The target is an HTH family transcriptional regulator protein, or possibly one domain of it; helix-turn-helix proteins of this kind typically bind DNA. The binder is a minibinder of 90 residues. Structures and outcomes alike are computed: every effect on binding described here rests on a calculated interface score, and no experiment stands behind it.

Target sequence: MSAKKSFRPKILQTIRQANDNGDAAAAFYEDRRKWAEYLVAMPGLSDRAFRVGYWLSRRMNGDDKCCWYSVPGIAERMGKSERSIRYGIAELRERNVLIVIEEKGKQNCYFLHAPFM

Starting design: NVLLFILMLINKIKRKFEPKTEEDEKLQEIVYNLHGLVLKSIAKNADKPDKELQKKVFEKLKKVYEAYVKKKGKDEEIEKLYEKAKKAIQ

Predicted starting complex, target first:
Amino acid sequence: MSAKKSFRPKILQTIRQANDNGDAAAAFYEDRRKWAEYLVAMPGLSDRAFRVGYWLSRRMNGDDKCCWYSVPGIAERMGKSERSIRYGIAELRERNVLIVIEEKGKQNCYFLHAPFM
Amino acid sequence: NVLLFILMLINKIKRKFEPKTEEDEKLQEIVYNLHGLVLKSIAKNADKPDKELQKKVFEKLKKVYEAYVKKKGKDEEIEKLYEKAKKAIQ
């Protein structure tokens, strides 16, 4: 038996409720694949931004369709500086392919964003 | 909860809408931007509901809904969700 404690964002209740009336998890995983291809084809997107975005996308599941991590936590797990992670996230936000929800005292929540999602 | 119904409606529109024209792509982009705004709005309203924000988001949804109906006609599922959102904002 395993129990996993997590700092779930408050918006998850609303997201899950909306998803119970929405797409199946398989549709999310296909959209996630399309999202990665969309970034691959994006002119001028840095390798740093792509690596951060891809890393985040692989931590999202079909029920939540988001993930939550602190910038220090991402940096530690990717073996990169916090500054490098912040620059990558900022680039993804500017390109409108990532939604970042910031709540004081909590880990950021990340959603994939693309016209077809 | 008005933001819940708005999010559900956006999800349904995205599933049923396949852009075929440049005008369709413009509507898709409007829906795309609204989706991001709705997610951020849900986060802001989690602890402290903001009725003025809810009304602003609903007015943007109304424009999207009207544009969808004009292009695709009425859809039973979408109409029901729109009415739920409309009731919830009052």
């Amino acid at each position: 038996m395993s129990a996993k404690k997590s700092f779930r964002p408050k918006i998850l209740q609303t997201i899950r409720q909306a998803n119970d009336n929405g797409d199946a998890a398989a549709a999310f995983y296909e959209d996630r694949r399309k999202w990665a291809e969309y970034l691959v084809a994006m002119p001028g997107l840095s390798d740093r931004a792509f690596r951060v975005g891809y890393w985040l996308s692989r931590r999202m599941n079909g029920d939540d369709k988001c993930c939550w991590y602190s910038v220090p936590g991402i940096a530690e797990r990717m073996g990169k500086s916090e500054r490098s992670i912040r620059y990558g996230i900022a680039e993804l936000r500017e390109r409108n392919v990532l939604i970042v929800i910031e709540e004081k005292g909590k880990q950021n929540c990340y959603f994939l964003h693309a016209p077809f999602m | 909860n008005v933001l819940l119904f708005i999010l559900m409606l956006i999800n349904k529109i995205k599933r049923k809408f396949e852009p075929k024209t440049e005008e369709d792509e413009k509507l898709q982009e409007i829906v795309y931007n609204l989706h991001g705004l709705v997610l951020k709005s849900i986060a802001k309203n989690a602890d402290k509901p903001d009725k003025e924000l809810q009304k602003k988001v609903f007015e943007k949804l109304k424009k999207v809904y009207e544009a969808y109906v004009k292009k695709k006609g009425k859809d039973e599922e979408i109409e029901k969700l729109y009415e739920k959102a409309k009731k919830a904002i009052q």

The starting design lays two helices against the target. On helix 1, Leu4, Leu7 and Met8 gather around the target's Ala18, with Leu4 also reaching Thr14 and Gln17. Further along, Lys12 hydrogen-bonds to the backbone of Asn21, Lys14 sits on Met117 and hydrogen-bonds to its backbone, and Arg15 forms a salt bridge with Asp23.

Helix 2 covers more varied ground. Tyr32 nestles among the target's Asn96, His113, Ala114 and Pro115, close to Gln28, which rests on Pro115. Leu39 meets Phe111, Lys40 lies along Ile99 and Ile101, and Ile42 covers Ile11 and Thr14. At the far end, Asp47 pairs with Lys10. This design is the first incumbent.

## Candidate 1: Leu4→Tyr, Tyr32→Phe

In this model, the substitutions Leu4→Tyr and Tyr32→Phe appear to leave the binder much worse at binding the target. The incumbent stays. Leu4 was packed on Thr14, Gln17 and Ala18, while the side chain of Tyr32 hydrogen-bonded to both the side chain and the backbone of Asn96. The candidate's predicted pose is too uncertain to show what replaces these contacts. Phe lacks the hydroxyl of Tyr, so lost hydrogen bonding may contribute, but the pair cannot be separated here.

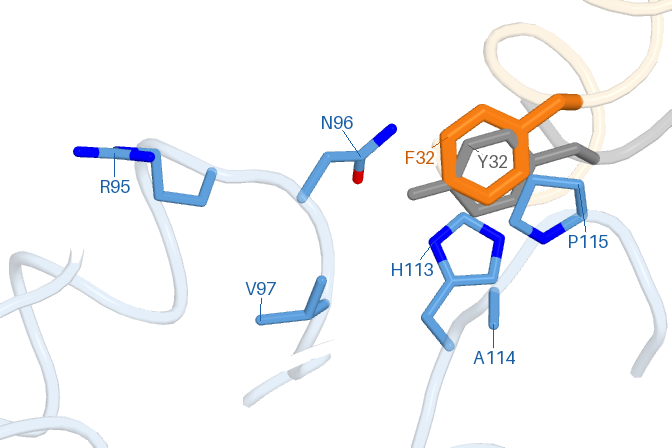
Close-up of Tyr32→Phe, old side chain gray and new one orange, with target residues including Asn96, His113, Ala114 and Pro115 in blue. Here and below, any dashes link polar atoms that lie close in one sampled model; some don't hold up in repeat predictions, and the text doesn't count them.

## Candidate 2: Lys12→Arg, Gln28→Glu, Ile42→Phe

The binder is altered by Lys12→Arg, Gln28→Glu and Ile42→Phe, and its predicted grip on the target is thereby loosened. The incumbent stays. Before the change, Lys12 hydrogen-bonded to the backbone of Asn21, Gln28 rested on Pro115, and Ile42 packed on Ile11 and Thr14. None of the three new side chains has a reliably placed contact. Phe is bulkier than Ile and may fit less easily beside Ile11 and Thr14, though nothing here isolates it from the other two.

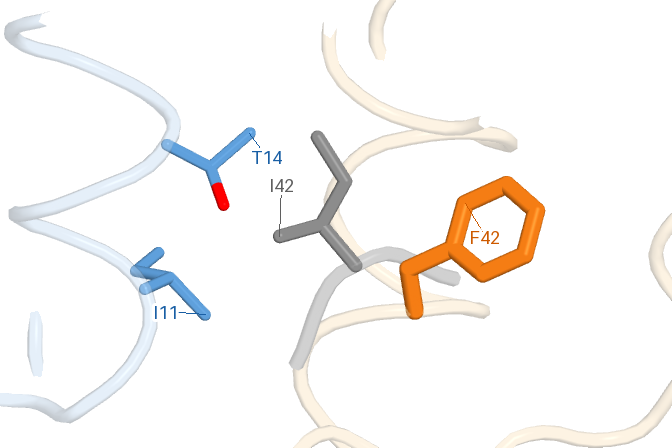
Close-up of Ile42→Phe, with the variant laid onto the earlier design's pose and the target's Ile11 and Thr14 drawn.

## Candidate 3: Lys14→Leu

When Lys14→Leu is introduced into the incumbent, predicted binding to the target is improved. The substitution is carried forward. Lys14 both packed on the target's Met117 and hydrogen-bonded to its backbone; Leu14 gives up the hydrogen bond and keeps the packing. An uncharged, greasy side chain probably suits Met117 better than a charged one. Elsewhere, the binder's Arg15 gains a salt bridge with Asp31, and Tyr32 loses its hydrogen bond to the Asn96 side chain while keeping the one to its backbone.

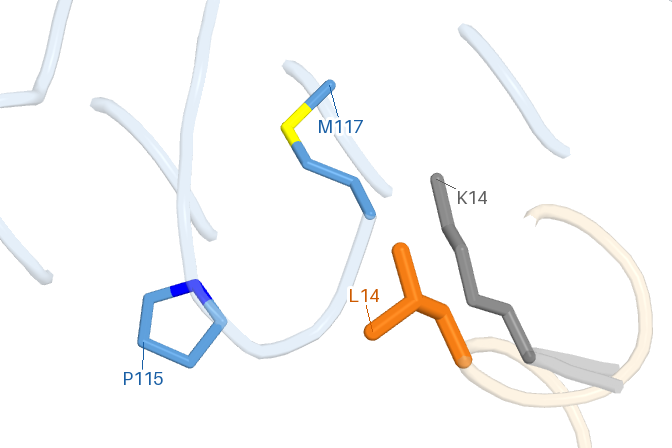
Close-up of Lys14→Leu, with the target's Pro115 and Met117 drawn.

## Candidate 4: Tyr32→Phe

Tyr32→Phe, now on its own, is likely, relative to the incumbent, strongly detrimental to binding the target. The incumbent stays. Tyr32 packs on Asn96, His113, Ala114 and Pro115, its side chain hydrogen-bonds to the backbone of Asn96, and its own backbone hydrogen-bonds to His113. The variant's pose is not dependable enough to say which of these survive. The one chemical difference is the missing hydroxyl, which points to the Asn96 hydrogen bond as the likely loss.

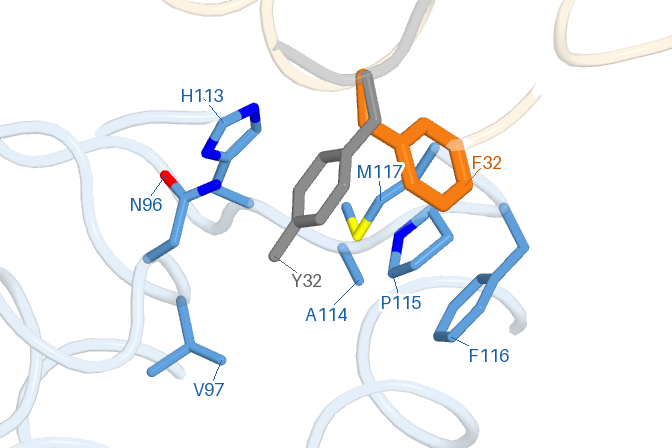
Close-up of Tyr32→Phe, with the variant laid onto the earlier design's pose and target residues including Asn96, His113, Pro115 and Met117 drawn.

## Candidate 5: Leu7→Ala, Met8→Gln, Gln28→Gly

Under Leu7→Ala, Met8→Gln and Gln28→Gly, the interface with the target is predicted to become much weaker. The incumbent stays. Leu7 and Met8 both sat on Ala18, with Met8 also touching Asn21, and Gln28 covered Pro115. No trustworthy arrangement emerges for the replacements. Together they remove side-chain bulk at two positions and put a polar group at a third, so a loss of nonpolar contact around Ala18 is a reasonable inference; how much each contributes is unknown.

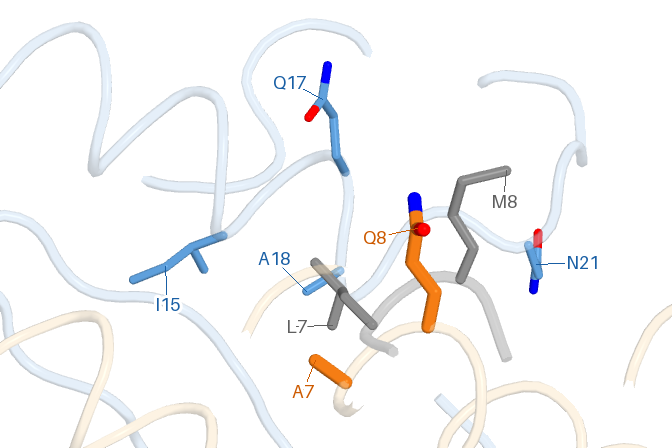
Close-up of Met8→Gln and Leu7→Ala, with the target's Ile15, Gln17, Ala18 and Asn21 drawn.

## Candidate 6: Leu39→Ile, Ala46→Leu

In this model, Leu39→Ile and Ala46→Leu appear to leave the binder better at binding the target. Both are carried forward. Ile39 keeps the contacts Leu39 had with Ile99 and Phe111. Leu46 still packs on Lys10, as Ala46 did, and now reaches Ile11 too. That added nonpolar contact is a plausible source of the gain, but the two substitutions are not tested apart. The improvement comes despite losses on helix 1: Met8 no longer touches Asn21, and Arg15 drops its salt bridge with Asp31.

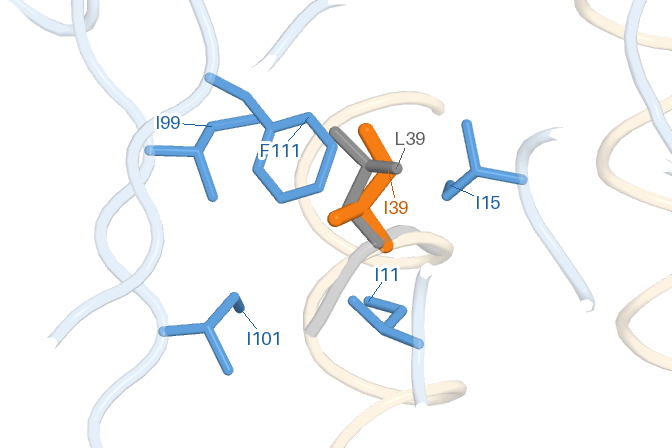
Close-up of Leu39→Ile, with the target's Ile11, Ile15, Ile99, Ile101 and Phe111 drawn.

## Candidate 7: Tyr32→Phe

The binder is altered by Tyr32→Phe, this time in the updated incumbent, and its predicted grip on the target is thereby greatly loosened. The incumbent stays. Here the contacts are clear. Phe32 packs on the same four residues, Asn96, His113, Ala114 and Pro115, and its backbone still hydrogen-bonds to His113. What disappears is the side-chain hydrogen bond to the backbone of Asn96, the likeliest reason for the drop. A new hydrogen bond from Lys12 to the backbone of Asn21 does not make up for it.

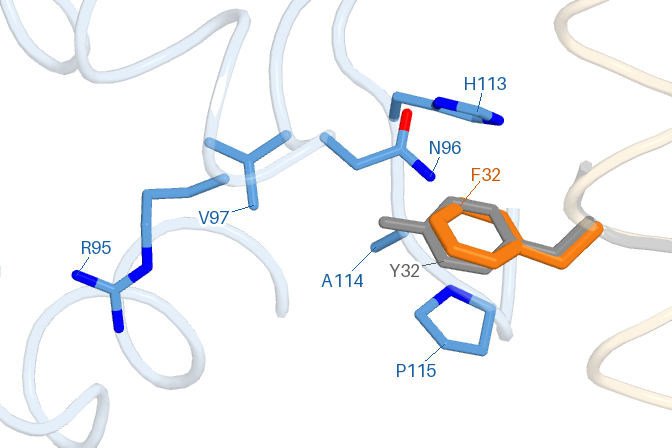
Close-up of Tyr32→Phe, with target residues including Asn96, His113, Ala114 and Pro115 drawn.

## Candidate 8: Leu4→Asn, Lys12→His

When Leu4→Asn and Lys12→His are introduced into the incumbent, predicted binding to the target is weakened. The incumbent stays. Leu4 packed firmly on Thr14, Gln17 and Ala18; Asn4 makes only light contact with the same three. Lys12 held a salt bridge with Asp20, and His12 settles on nothing in particular. Asn is smaller and more polar than Leu, which fits the thinner packing, but the lost salt bridge could matter as much.

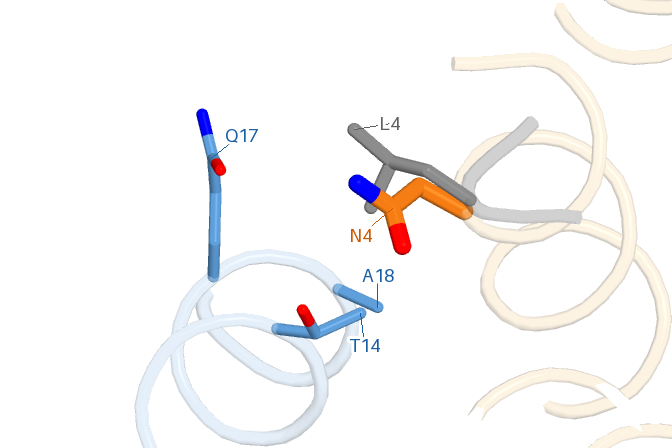
Close-up of Leu4→Asn, with the target's Thr14, Gln17 and Ala18 drawn.

## Candidate 9: Leu14→Met

Leu14→Met is likely, relative to the incumbent, close to neutral for binding the target. The incumbent stays, with Leu14. Met14 packs more fully on Pro115 and Met117, which Leu14 touches only lightly, and Arg15 regains its salt bridge with Asp31. Meanwhile His35 trades its hydrogen bond to the backbone of Met117 for one to His113. Both side chains are nonpolar and similar in size, so either seems to serve.

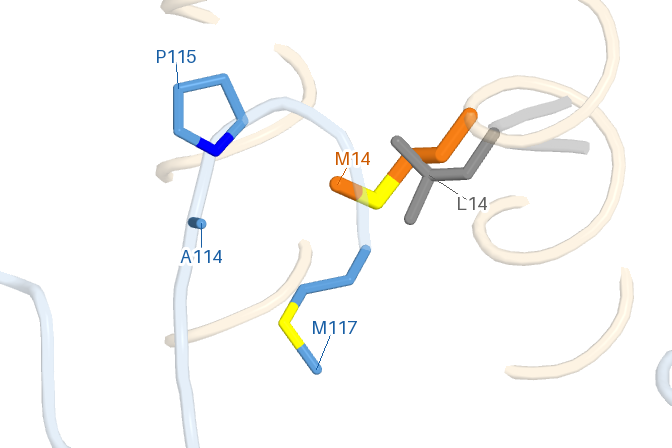
Close-up of Leu14→Met, with the target's Ala114, Pro115 and Met117 drawn.

## Candidate 10: Leu7→Pro, Tyr32→Phe, Asp47→Arg

Under Leu7→Pro, Tyr32→Phe and Asp47→Arg, the interface with the target is predicted to become much weaker. The incumbent stays. Leu7 packed on Ala18, Tyr32 held Asn96 and the stretch from His113 to Pro115, and Asp47 formed a salt bridge with Lys10. The model offers no settled contacts for the replacements. Arg47 would put a positive charge near the positive Lys10, and Pro tends to disrupt a helix, so several causes are possible.

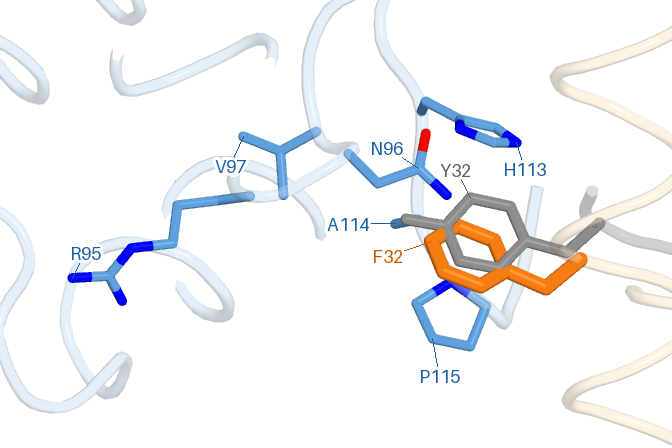
Close-up of Tyr32→Phe, with target residues including Asn96, His113, Ala114 and Pro115 drawn.

## Candidate 11: Asn11→Tyr, Lys40→Tyr

In this model, Asn11→Tyr and Lys40→Tyr appear to leave the binder much worse at binding the target. The incumbent stays. Asn11 only grazed Ala18 and Asn19, and Tyr11 only grazes Asp23 and Lys65. At the other site, Lys40 packed on Ile99, whereas Tyr40 has just a slight contact with Ile101. The weaker packing there may explain part of the loss, which a regained salt bridge between Arg15 and Asp31 does not offset.

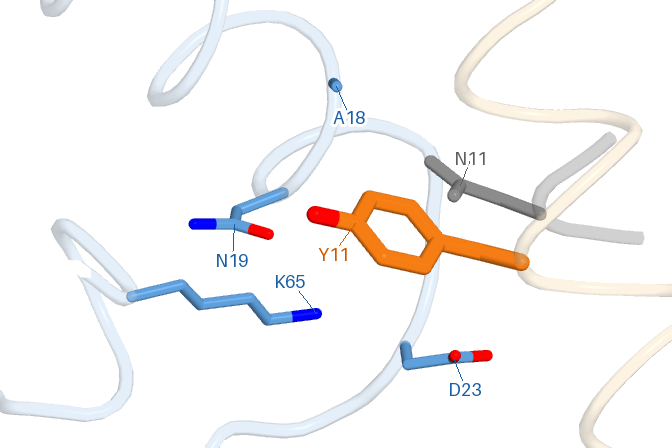
Close-up of Asn11→Tyr, with the target's Ala18, Asn19, Asp23 and Lys65 drawn.

## Candidate 12: Arg15→Glu, Asp47→Thr

The binder is altered by Arg15→Glu and Asp47→Thr, and its predicted grip on the target is thereby greatly loosened. The incumbent stays. Arg15 formed salt bridges with Asp20 and Asp23, and Asp47 formed one with Lys10. The new pose is too uncertain to read, but the charges are suggestive: Glu15 would bring a negative side chain toward two negative ones, and Thr47 has no charge to offer Lys10.

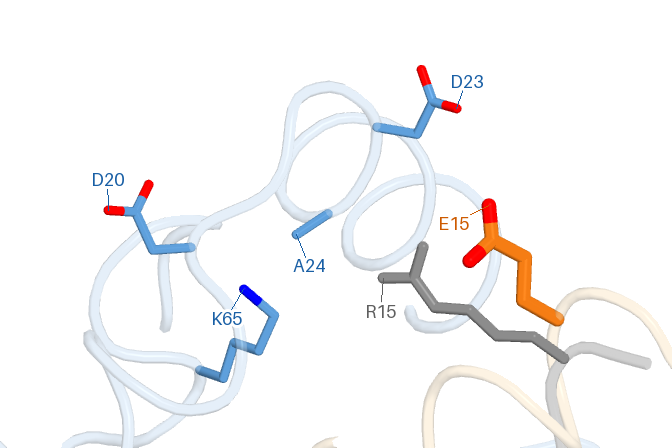
Close-up of Arg15→Glu, with the target's Asp20, Asp23, Ala24 and Lys65 drawn.

## Candidate 13: Ile39→Arg

When Ile39→Arg is introduced into the incumbent, predicted binding to the target is greatly weakened. The incumbent stays. Ile39 packed on Ile99 and Phe111; Arg39 keeps Phe111 but loses Ile99, and Tyr32 no longer packs on Asn96. A charged side chain is probably a poor match for this nonpolar patch.

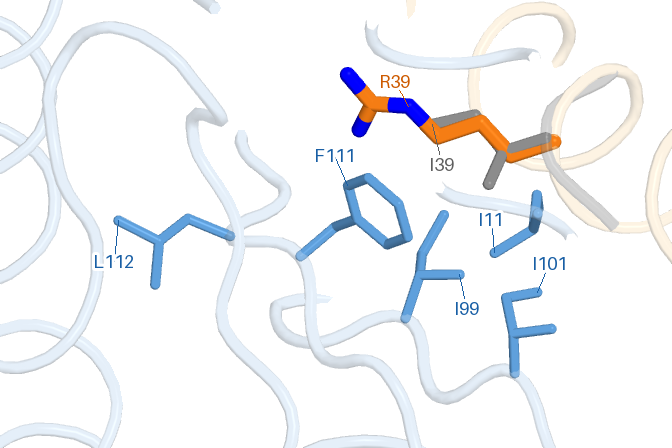
Close-up of Ile39→Arg, with the target's Ile11, Ile99, Ile101, Phe111 and Leu112 drawn.

## Candidate 14: Leu7→Gln, Tyr32→Leu

Leu7→Gln and Tyr32→Leu are likely, relative to the incumbent, strongly detrimental to binding the target. The incumbent stays. Leu7 packed on Ala18, and Tyr32 combined packing with its hydrogen bond to the Asn96 backbone. No reliable contacts can be read for either replacement. Leu32 has neither the ring nor the hydroxyl of Tyr, and Gln7 is more polar than Leu; both may hurt.

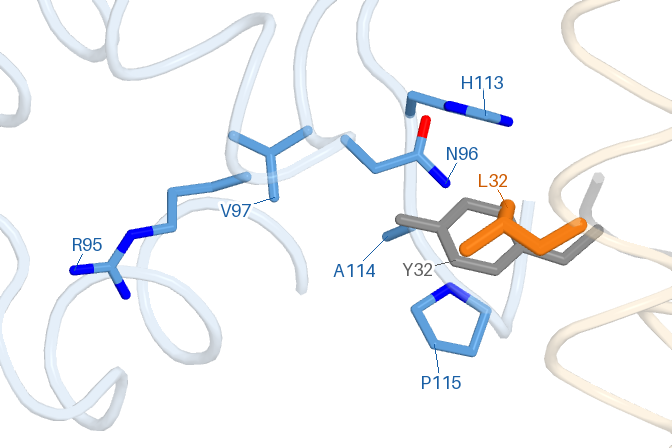
Close-up of Tyr32→Leu, with target residues including Asn96, His113, Ala114 and Pro115 drawn.

## Candidate 15: Tyr32→Phe, His35→Tyr, Asp47→Glu

Under Tyr32→Phe, His35→Tyr and Asp47→Glu, the interface with the target is predicted to become stronger. All three are carried forward. Phe32 again keeps its packing and backbone hydrogen bond to His113 while losing the side-chain bond to Asn96. Tyr35 gives up His35's hydrogen bond to the backbone of Met117 and packs on Ile99 instead. Glu47 loses the salt bridge with Lys10 and lies near the like-charged Glu103, while Asn33 loses its hydrogen bond to Asn96.

Since Tyr32→Phe alone is much worse in this same incumbent, its companions must change the balance. The new aromatic contact with Ile99 is one candidate explanation, but the contacts do not settle it.

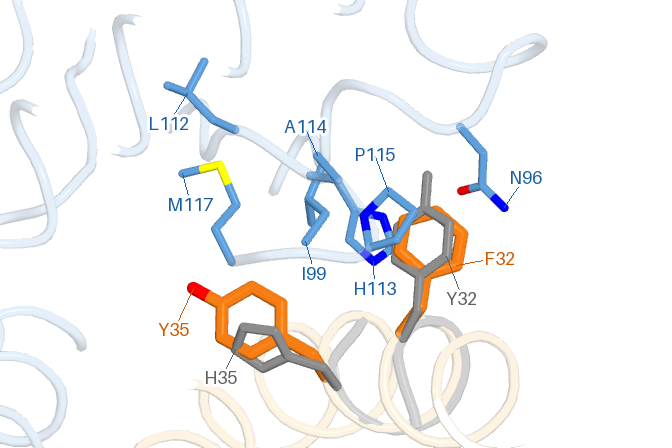
Close-up of Tyr32→Phe and His35→Tyr, with target residues including Asn96, Ile99, His113, Pro115 and Met117 drawn.

## Candidate 16: Met8→Gln, Lys40→Leu

In this model, Met8→Gln and Lys40→Leu appear to leave the binder much worse at binding the target. The incumbent stays. Met8 packed on Ala18, and Lys40 on Ile99 and Ile101. The pose is again too uncertain to show the new contacts. Gln8 is more polar than Met beside Ala18, but the loss of Lys40 is not easily explained, since Leu might be expected to suit two isoleucines.

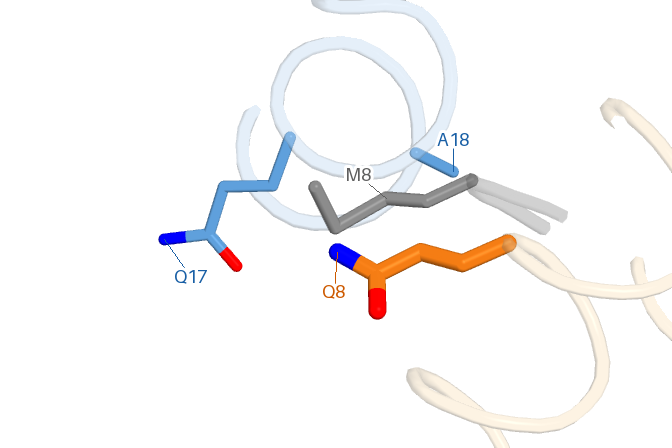
Close-up of Met8→Gln, with the target's Gln17 and Ala18 drawn.

## Where the design ends up

The best design overall is candidate 15, predicted to bind far better than the starting design. It carries Lys14→Leu, Tyr32→Phe, His35→Tyr, Leu39→Ile, Ala46→Leu and Asp47→Glu.

Final design: NVLLFILMLINKILRKFEPKTEEDEKLQEIVFNLYGLVIKSIAKNLEKPDKELQKKVFEKLKKVYEAYVKKKGKDEEIEKLYEKAKKAIQ

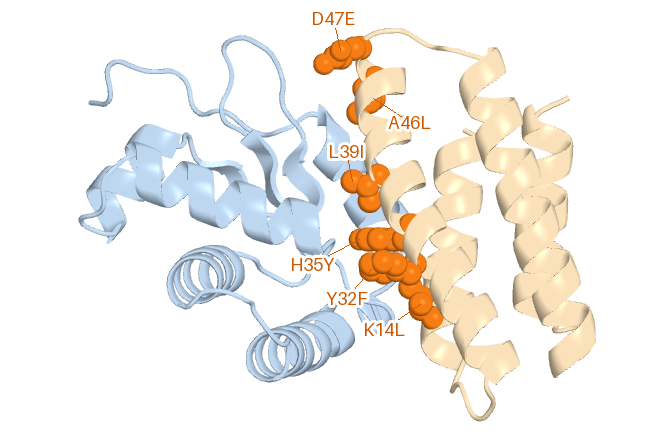
The whole final complex, target pale blue and binder pale orange, with the side chains that differ from the start shown as orange spheres.

## What this target wants from a binder

The predictions favor a nonpolar face on helix 1. Leu4, Leu7 and Met8 cover the target's Ala18, and every replacement tried there sits in a weaker candidate, though always alongside other substitutions. Position 14 favors a nonpolar side chain against Met117: Leu improves on Lys, and Met does about as well. Arg15 suits the acidic residues nearby, pairing with Asp31 in the final model; reversing its charge looks unwise, though that was tried only together with a change at position 47.

On helix 2, position 39 wants a nonpolar side chain for Ile99, Ile101 and Phe111, and Arg alone is costly there. Lys40 is best kept: Tyr and Leu both appear in much weaker candidates, each with a partner. Leu46 and Tyr35 add nonpolar contact in improved candidates, but neither is tested alone.

Position 32 depends on its surroundings. It packs against Asn96 and the His113 to Pro115 loop, and Tyr is favored over Phe when nothing else changes, yet Phe belongs to the best design once Tyr35 and Glu47 are present. These three are best treated as a set. Glu47 itself remains an open question, since it lies close to Glu103.